# Antibody swaps against a DUF2267 domain-containing protein

The target is a bacterial DUF2267 domain-containing protein, or possibly one domain of it. Its site spans helices and nearby loops, where acidic side chains sit alongside hydrophobic ones.

Target sequence: MNFEKYVANGNLFLKELAEELGVPGDKDRAGRILRAVLHALRRRLTPEEFLDLLAQLPMCIKAIAVDGWRITESPDKSIKHVEDLIHAVMEEDRRTAARDLGNEQHAKEAIKAVIRVIKRHVSDGEIKDVEAELPKQLREFIEEA

The binder is an antibody Fv with a heavy chain (HC) and a light chain (LC).

Starting sequence: VH: QVQLQESGPGLVKPSETLSLTCTVSGFSISNSSLHWVRQAPGKGLEWLGVIALSVVTFYNTPFTSRLTISVDTSKNQFSLKLSSVTAADTAVYYCARAKSNSFAHWGQGTLVTVSS VL: EIVLTQSPDFQSVTPKEKVTITCRASQSVDKFLHWYQQKPDQSPKLLIKHASEPASGIPSRFSGSGSGTDFTLTINSLEAEDAATYYCQQSLTFPYTFGQGTKLEIK

Predicted complex (target, then binder):
Amino acid sequence: MNFEKYVANGNLFLKELAEELGVPGDKDRAGRILRAVLHALRRRLTPEEFLDLLAQLPMCIKAIAVDGWRITESPDKSIKHVEDLIHAVMEEDRRTAARDLGNEQHAKEAIKAVIRVIKRHVSDGEIKDVEAELPKQLREFIEEA
Amino acid sequence: QVQLQESGPGLVKPSETLSLTCTVSGFSISNSSLHWVRQAPGKGLEWLGVIALSVVTFYNTPFTSRLTISVDTSKNQFSLKLSSVTAADTAVYYCARAKSNSFAHWGQGTLVTVSS
Amino acid sequence: EIVLTQSPDFQSVTPKEKVTITCRASQSVDKFLHWYQQKPDQSPKLLIKHASEPASGIPSRFSGSGSGTDFTLTINSLEAEDAATYYCQQSLTFPYTFGQGTKLEIK
Repeated sequence: MNFEKYVANGNLFLKELAEELGVPGDKDRAGRILRAVLHALRRRLTPEEFLDLLAQLPMCIKAIAVDGWRITESPDKSIKHVEDLIHAVMEEDRRTAARDLGNEQHAKEAIKAVIRVIKRHVSDGEIKDVEAELPKQLREFIEEA
Repeated sequence: QVQLQESGPGLVKPSETLSLTCTVSGFSISNSSLHWVRQAPGKGLEWLGVIALSVVTFYNTPFTSRLTISVDTSKNQFSLKLSSVTAADTAVYYCARAKSNSFAHWGQGTLVTVSS
Repeated sequence: EIVLTQSPDFQSVTPKEKVTITCRASQSVDKFLHWYQQKPDQSPKLLIKHASEPASGIPSRFSGSGSGTDFTLTINSLEAEDAATYYCQQSLTFPYTFGQGTKLEIK
């Protein structure tokens, strides 16, 4: 158990994400966007699949993802289309959504950036498992990211 | 090779605590969702609970006050404790690993009898 | 909590015949329904995952279908070794639940 290693790995993840989002050095914005995307995904996935996805992420990122989670409310099947996911992410970041995410097109690109960083840290097999739970439009969105 | 093996006493007295350990190999216990399932003699399968990320637990409703599932990552083991047992807790207990929400890997099962 | 009800509870069948076992969920489980085979004194064995996807190494005579609340396990040409108890299980959310089981015997 090494808290300094956990913090360092979490900061590296946020630095990578800030660069992918086009806001290098802005780890606070990257963190808010990451939290919003992770919380929107956890709403849509079965609880066990979301936990499987988290198992391959850094410890501090796991902590952000599970914070405040009511497991029995997942999955939210009303999240079917890309627009539903975008709205869910903006809702999870509602205090700062305009600043962090902008309009729906910018939010879509931010979500893709988060997915790309996650895909670099998680096995192809686990990404396929996540995609298998999603309707076609969302599955294709994950693949295209 | 993914393998799971239950171990523990086969006989437990009423009102005492049933304690089992599942030893795993071929995967990291901290990277998996790990479950306990039991089967009373001649009866069906009953899901008891899960532990994930070494610390996230969910217990089936009838067991929330009596069941504890925990992990020892240094030994690659997870355990079950069921307190205040009665004859109704006599069963074969299985540990299992879930992947993609299904149980592809099971232990052999161990019979625990609750009797005076 | 999601209740799974299997039908029939018991069936005596002749080899080479087609066998159909059903599982009905008390609410939609989408495709998050899995089938297991359990022979006497053995651990359950995964047959079908996600309603219709065969598990690795499962003979082609086993197939699954359905989504939502109504699911079917089919054995197209029963063999003697298929005498077992069959369970459905949902994994949409916790707590996970199993059907009560269907016991198949060979005549």

Every structure and binding outcome here comes from computation, with nothing measured in the laboratory. Numbering runs sequentially along each chain, not by an antibody scheme, and residues without an HC or LC label belong to the target. Each step tests one swap against the baseline, the best design so far.

## Step 1: LC F32→Y

Problem: What does adding a hydroxyl to this CDR-L1 ring do?

Solution: LC F32→Y leaves predicted binding about the same and is not kept. Either ring rests against target T46 and E133, and the hydroxyl finds no evident partner.

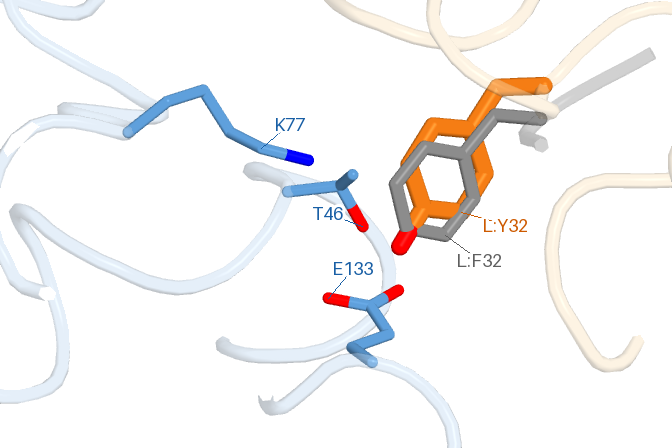
LC F32→Y near target T46, K77 and E133, with the old side chain gray, the new one orange and target residues blue. These views use one predicted model apiece and draw its polar contacts as dashes; some don't hold up in repeat predictions, and the text doesn't count them.

## Step 2: LC S91→N

Problem: How does a larger polar residue fare here in CDR-L3?

Solution: LC S91→N is a large predicted loss, so serine stays. Serine only grazes target T46. The variant has no reliably modelled placement on the target, so contacts cannot explain the loss.

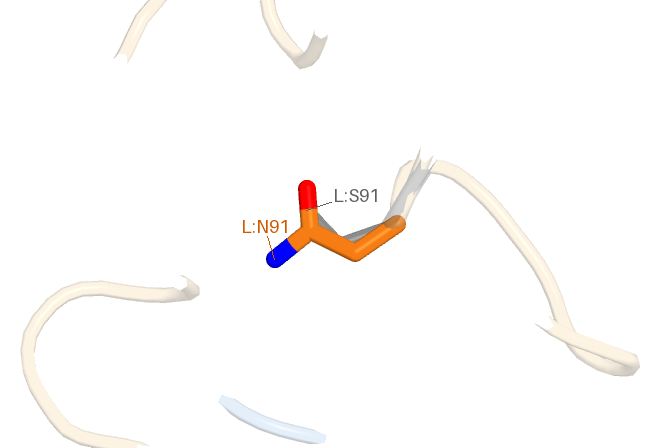
LC S91→N, with no target residue close enough to draw.

## Step 3: LC L33→V

Problem: What follows from shortening this CDR-L1 leucine?

Solution: LC L33→V makes little difference in silico, and the baseline stands. Neither residue touches the target consistently. Elsewhere, HC L53 reaches target K62 and LC T93 hydrogen-bonds to the I71 backbone, without evident benefit.

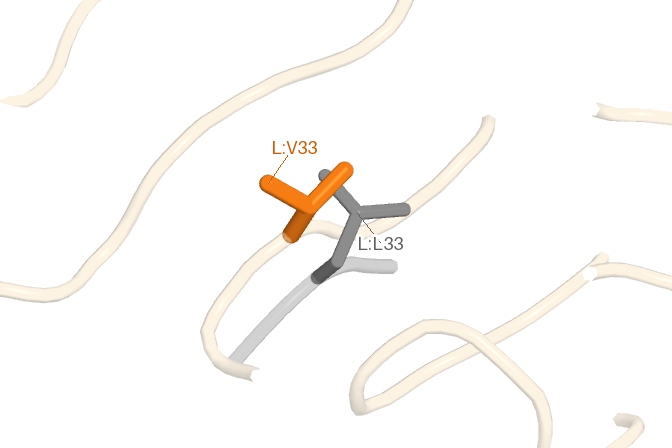
LC L33→V, with no target residue within drawing range.

## Step 4: LC T93→K

Problem: What happens when a long, positive side chain replaces this CDR-L3 threonine?

Solution: LC T93→K is predicted to strengthen binding and becomes the baseline. Threonine hydrogen-bonds to the backbone of target S74, whereas lysine bonds to that of T72. Its reach and terminal amine may suit an exposed backbone carbonyl.

Other contacts shift too and may contribute. HC N31 meets target A55, HC L53 meets K62, and HC S33 moves its hydrogen bond from D52 to E48.

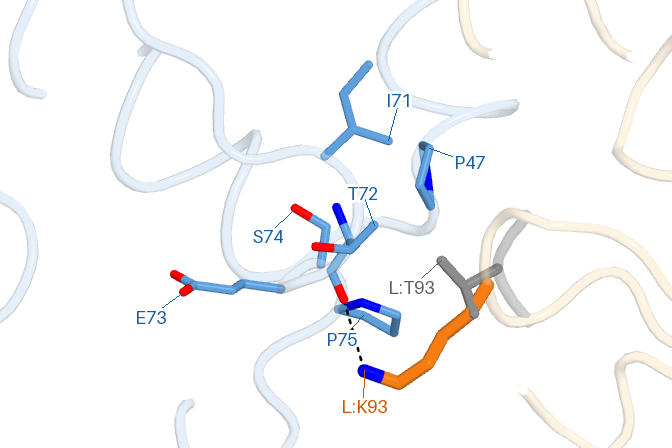
LC T93→K beside target T72, E73, S74 and P75.

## Step 5: HC N101→G

Problem: What comes of removing this CDR-H3 side chain?

Solution: HC N101→G outperforms the baseline in silico and is carried forward with LC K93. Asparagine hydrogen-bonds to target T46 and E133 and leans on E48, while glycine merely brushes E48.

In exchange, HC K99 forms a salt bridge with target D129, as in the starting design, and HC S100 gains a hydrogen bond to E49. Glycine's small size or flexibility may let these neighbours settle better.

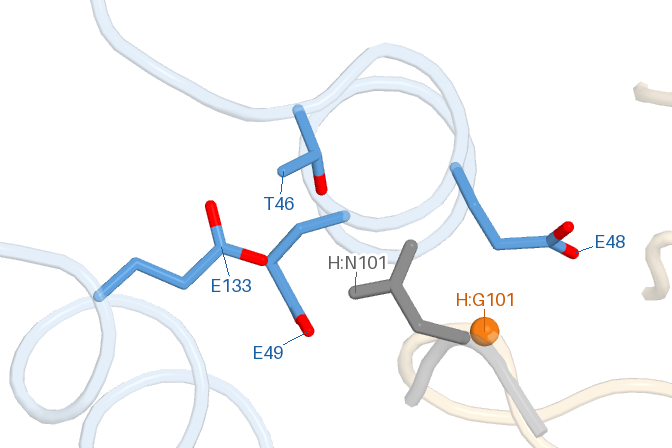
HC N101→G among target T46, E48, E49 and E133.

## Step 6: HC S100→Y

Problem: How does an aromatic ring compare with this CDR-H3 serine?

Solution: HC S100→Y is strongly disfavored by the calculation and is dropped. Serine hydrogen-bonds to target E49 and D129. Tyrosine instead lies against these and D52, and bonds to E126. The HC K99 bridge to D129 and the LC Y96 bond to E48 disappear, suggesting that the ring crowds this acidic patch.

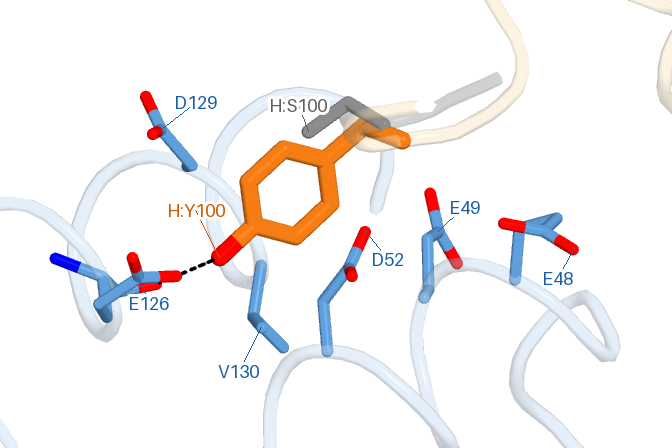
HC S100→Y with target E49, D52, E126 and D129.

## Step 7: HC H35→R

Problem: What does arginine do opposite a target glutamate?

Solution: HC H35→R is far less likely to bind, by the model, so histidine stays in CDR-H1. Its hydrogen bond to target E48 becomes a salt bridge with arginine, but HC S33 loses its own bond to E48 and HC N31 leaves A55. Arginine is probably too long here, despite its complementary charge.

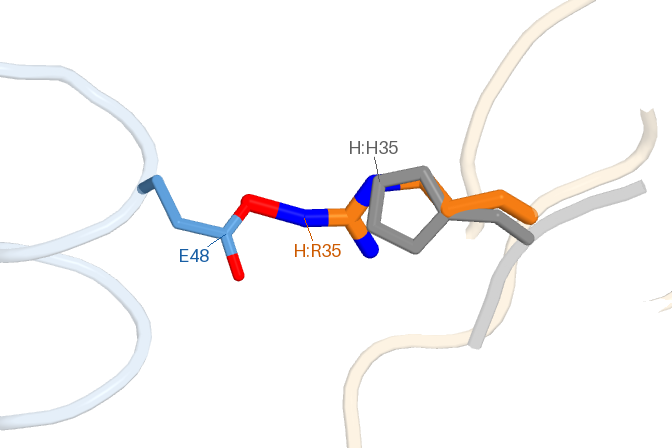
HC H35→R beside target E48.

## Step 8: HC S100→L

Problem: How does a branched hydrocarbon fare in this serine's place?

Solution: HC S100→L underperforms badly in silico and is set aside. The backbone bond to target D52 survives, but leucine presses against E49 and D129 without serine's hydrogen bonds. HC H35 and LC Y96 lose their bonds to E48, and HC K99 its bridge to D129. Covering carboxylates with nonpolar bulk is probably costly.

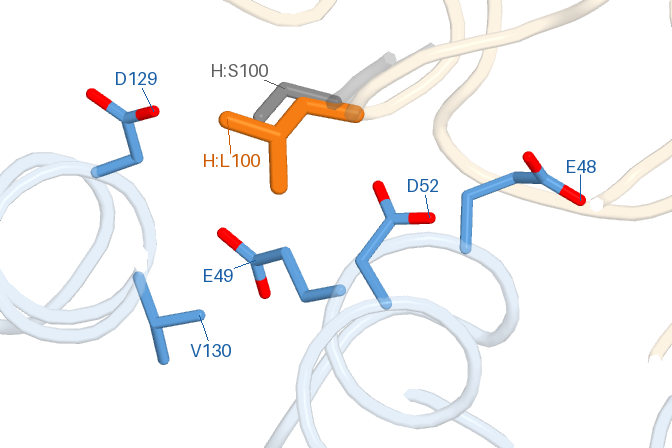
HC S100→L with target E48, E49, D52 and D129.

## Step 9: LC Y96→H

Problem: What changes with a smaller polar ring here in CDR-L3?

Solution: LC Y96→H is roughly neutral in the calculation, and tyrosine stays. Each ring lies against target E48 and hydrogen-bonds to it, so histidine appears to do the same job.

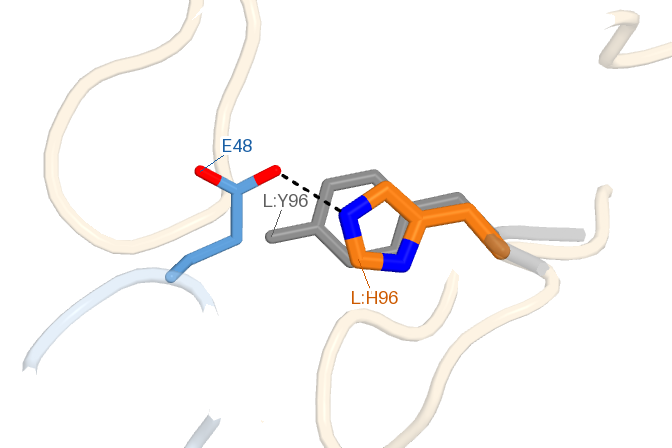
LC Y96→H beside target E48.

## Step 10: HC K99→R

Problem: Does the kind of positive group matter here in CDR-H3?

Solution: HC K99→R brings no clear predicted change and is not adopted. Lysine and arginine alike form salt bridges with target E126 and D129, suggesting that either long, positive side chain serves.

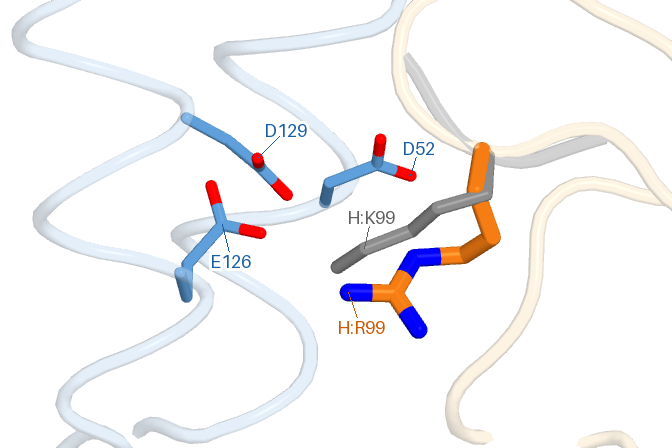
HC K99→R near target D52, E126 and D129.

## Step 11: HC A52→R

Problem: What happens when this CDR-H2 alanine becomes large and charged?

Solution: HC A52→R is predicted to weaken binding sharply and is rejected. Alanine sits against target L51. The variant yields no dependable bound arrangement, so its contacts are unknown, though arginine plausibly fits poorly on this hydrophobic surface.

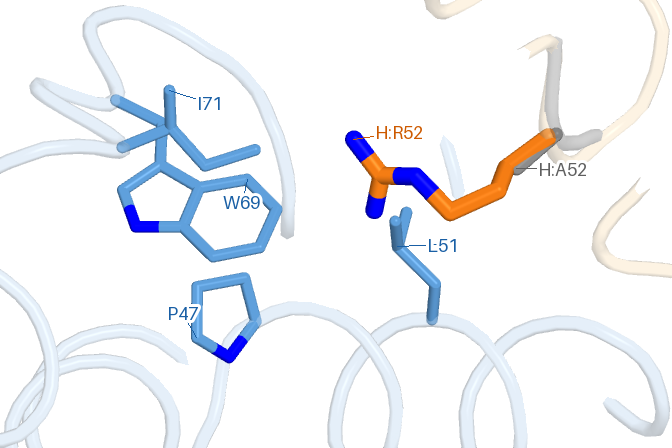
HC A52→R laid onto the earlier design's pose, near target P47, L51, W69 and I71.

## Step 12: HC G101→K

Problem: How does lysine compare with glycine among the target's glutamates?

Solution: HC G101→K is a predicted loss, so glycine remains. Where glycine hardly reaches target E48, lysine lies against it and forms salt bridges with E49 and E133. However, HC K99 loses its bridges to E126 and D129. As with asparagine, a side chain here seems to make contacts at a neighbour's expense.

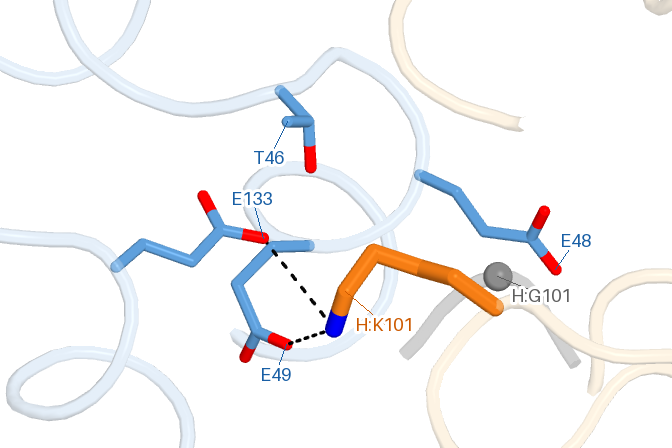
HC G101→K among target T46, E48, E49 and E133.

## Step 13: LC L92→I

Problem: Does the branch point of this CDR-L3 side chain matter?

Solution: LC L92→I performs about level with the baseline in silico and is not kept. Both isomers rest on target P75. The HC K99 bridge to D129 drops out, so losing that contact alone need not be costly.

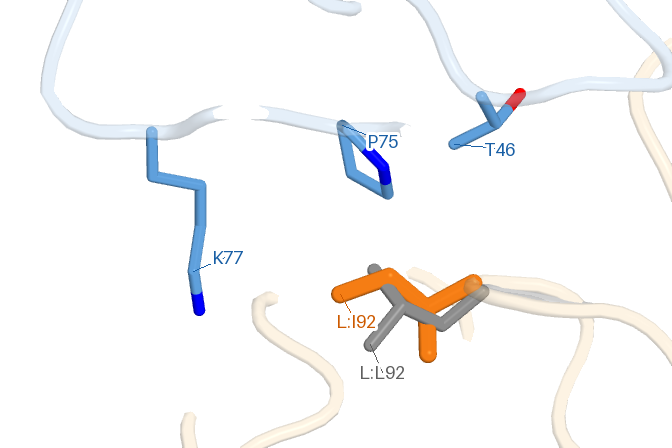
LC L92→I near target T46, P75 and K77.

## Step 14: LC K93→L

Problem: What does a nonpolar residue do in this lysine's place?

Solution: The calculation heavily disfavors LC K93→L, and lysine stays. Leucine touches target S74, but its side chain cannot hydrogen-bond to the T72 backbone. HC K99 also loses its bridge to D129. Since threonine and lysine both bond to the target backbone, this position appears to want a hydrogen-bond donor.

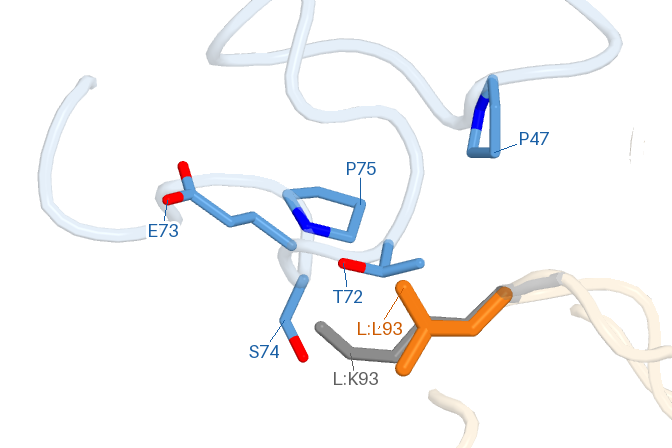
LC K93→L beside target T72, E73, S74 and P75.

## Step 15: HC F58→R

Problem: What follows from trading this CDR-H2 ring for a charge?

Solution: With HC F58→R, the antibody is much less likely to bind, by the model, so the baseline holds. Phenylalanine covers target I71 and T72, while arginine retains only I71, and LC K93 loses its bond to the T72 backbone. The ring may help position this stretch for both chains.

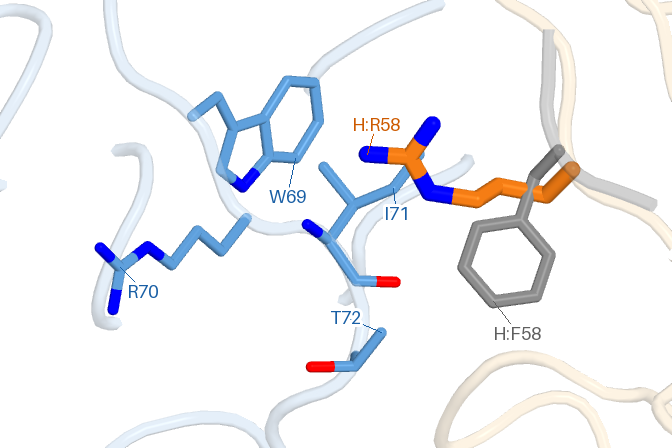
HC F58→R with target W69, R70, I71 and T72.

## Step 16: HC N31→D

Problem: How does a negative charge fare here in CDR-H1?

Solution: Predicted binding is essentially unchanged by HC N31→D, which is not carried forward. Asparagine rests on target A55, whereas aspartate only skims it. LC K93 picks up P75 and HC K99 loses its bridge to D129; these shifts may be minor or may cancel.

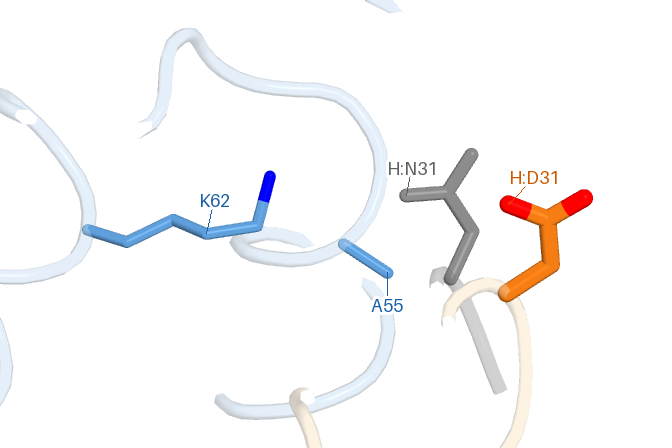
HC N31→D near target A55 and K62.

## Step 17: HC S100→K

Problem: What does a positive charge do in place of this serine's hydroxyl?

Solution: HC S100→K underperforms in silico, and serine is retained. Lysine keeps the backbone bond to target D52 and forms a salt bridge with D129, but the E49 bond goes, as does the HC K99 bridge to D129. The lysines may compete for that carboxylate. Complementary charge could explain why the predicted loss is smaller than with tyrosine or leucine.

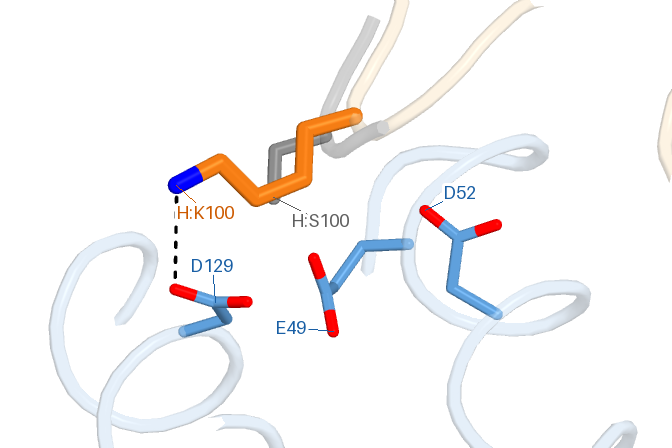
HC S100→K with target E49, D52 and D129.

## LC T93→K with HC N101→G

The best design overall combines these swaps and is far more likely to bind than the start, by the model.

Final sequence: VH: QVQLQESGPGLVKPSETLSLTCTVSGFSISNSSLHWVRQAPGKGLEWLGVIALSVVTFYNTPFTSRLTISVDTSKNQFSLKLSSVTAADTAVYYCARAKSGSFAHWGQGTLVTVSS VL: EIVLTQSPDFQSVTPKEKVTITCRASQSVDKFLHWYQQKPDQSPKLLIKHASEPASGIPSRFSGSGSGTDFTLTINSLEAEDAATYYCQQSLKFPYTFGQGTKLEIK

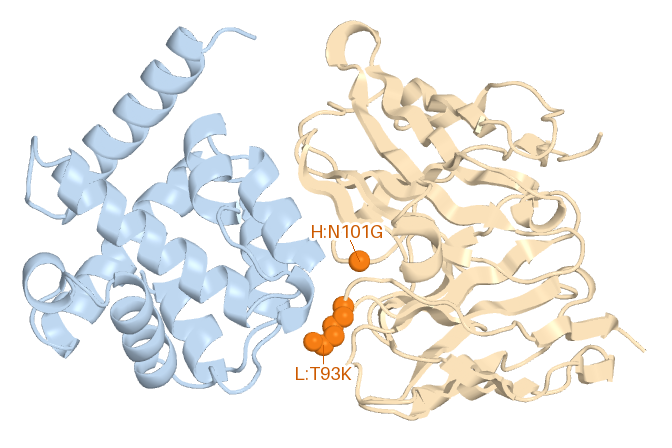
The whole final complex, with the target pale blue, the binder pale orange and the changes LC T93→K and HC N101→G as orange spheres.

## What this target wants from a binder

On the acidic surface, the predictions favor polar groups that fit closely. HC S33, HC H35 and LC Y96 hydrogen-bond to target E48, with histidine an acceptable substitute for the tyrosine. CDR-H3 does best with lysine or arginine at HC 99 facing E126 and D129, a small serine at HC 100 bonding to E49 and D129, and glycine at HC 101.

Elsewhere, the favored design sets HC A52, HC L53, HC V56 and LC F94 around target L51, and the HC F58 ring over I71 and T72. Lysine at LC 93 reaches the T72 backbone. LC 32 accepts phenylalanine or tyrosine, and LC 92 leucine or isoleucine.

The predictions argue against bulk at HC 100 and HC 101, arginine at HC 35, HC 52 or HC 58, asparagine at LC 91 and leucine at LC 93. Even on this acidic site, a new salt bridge can accompany a predicted loss when neighbouring contacts give way.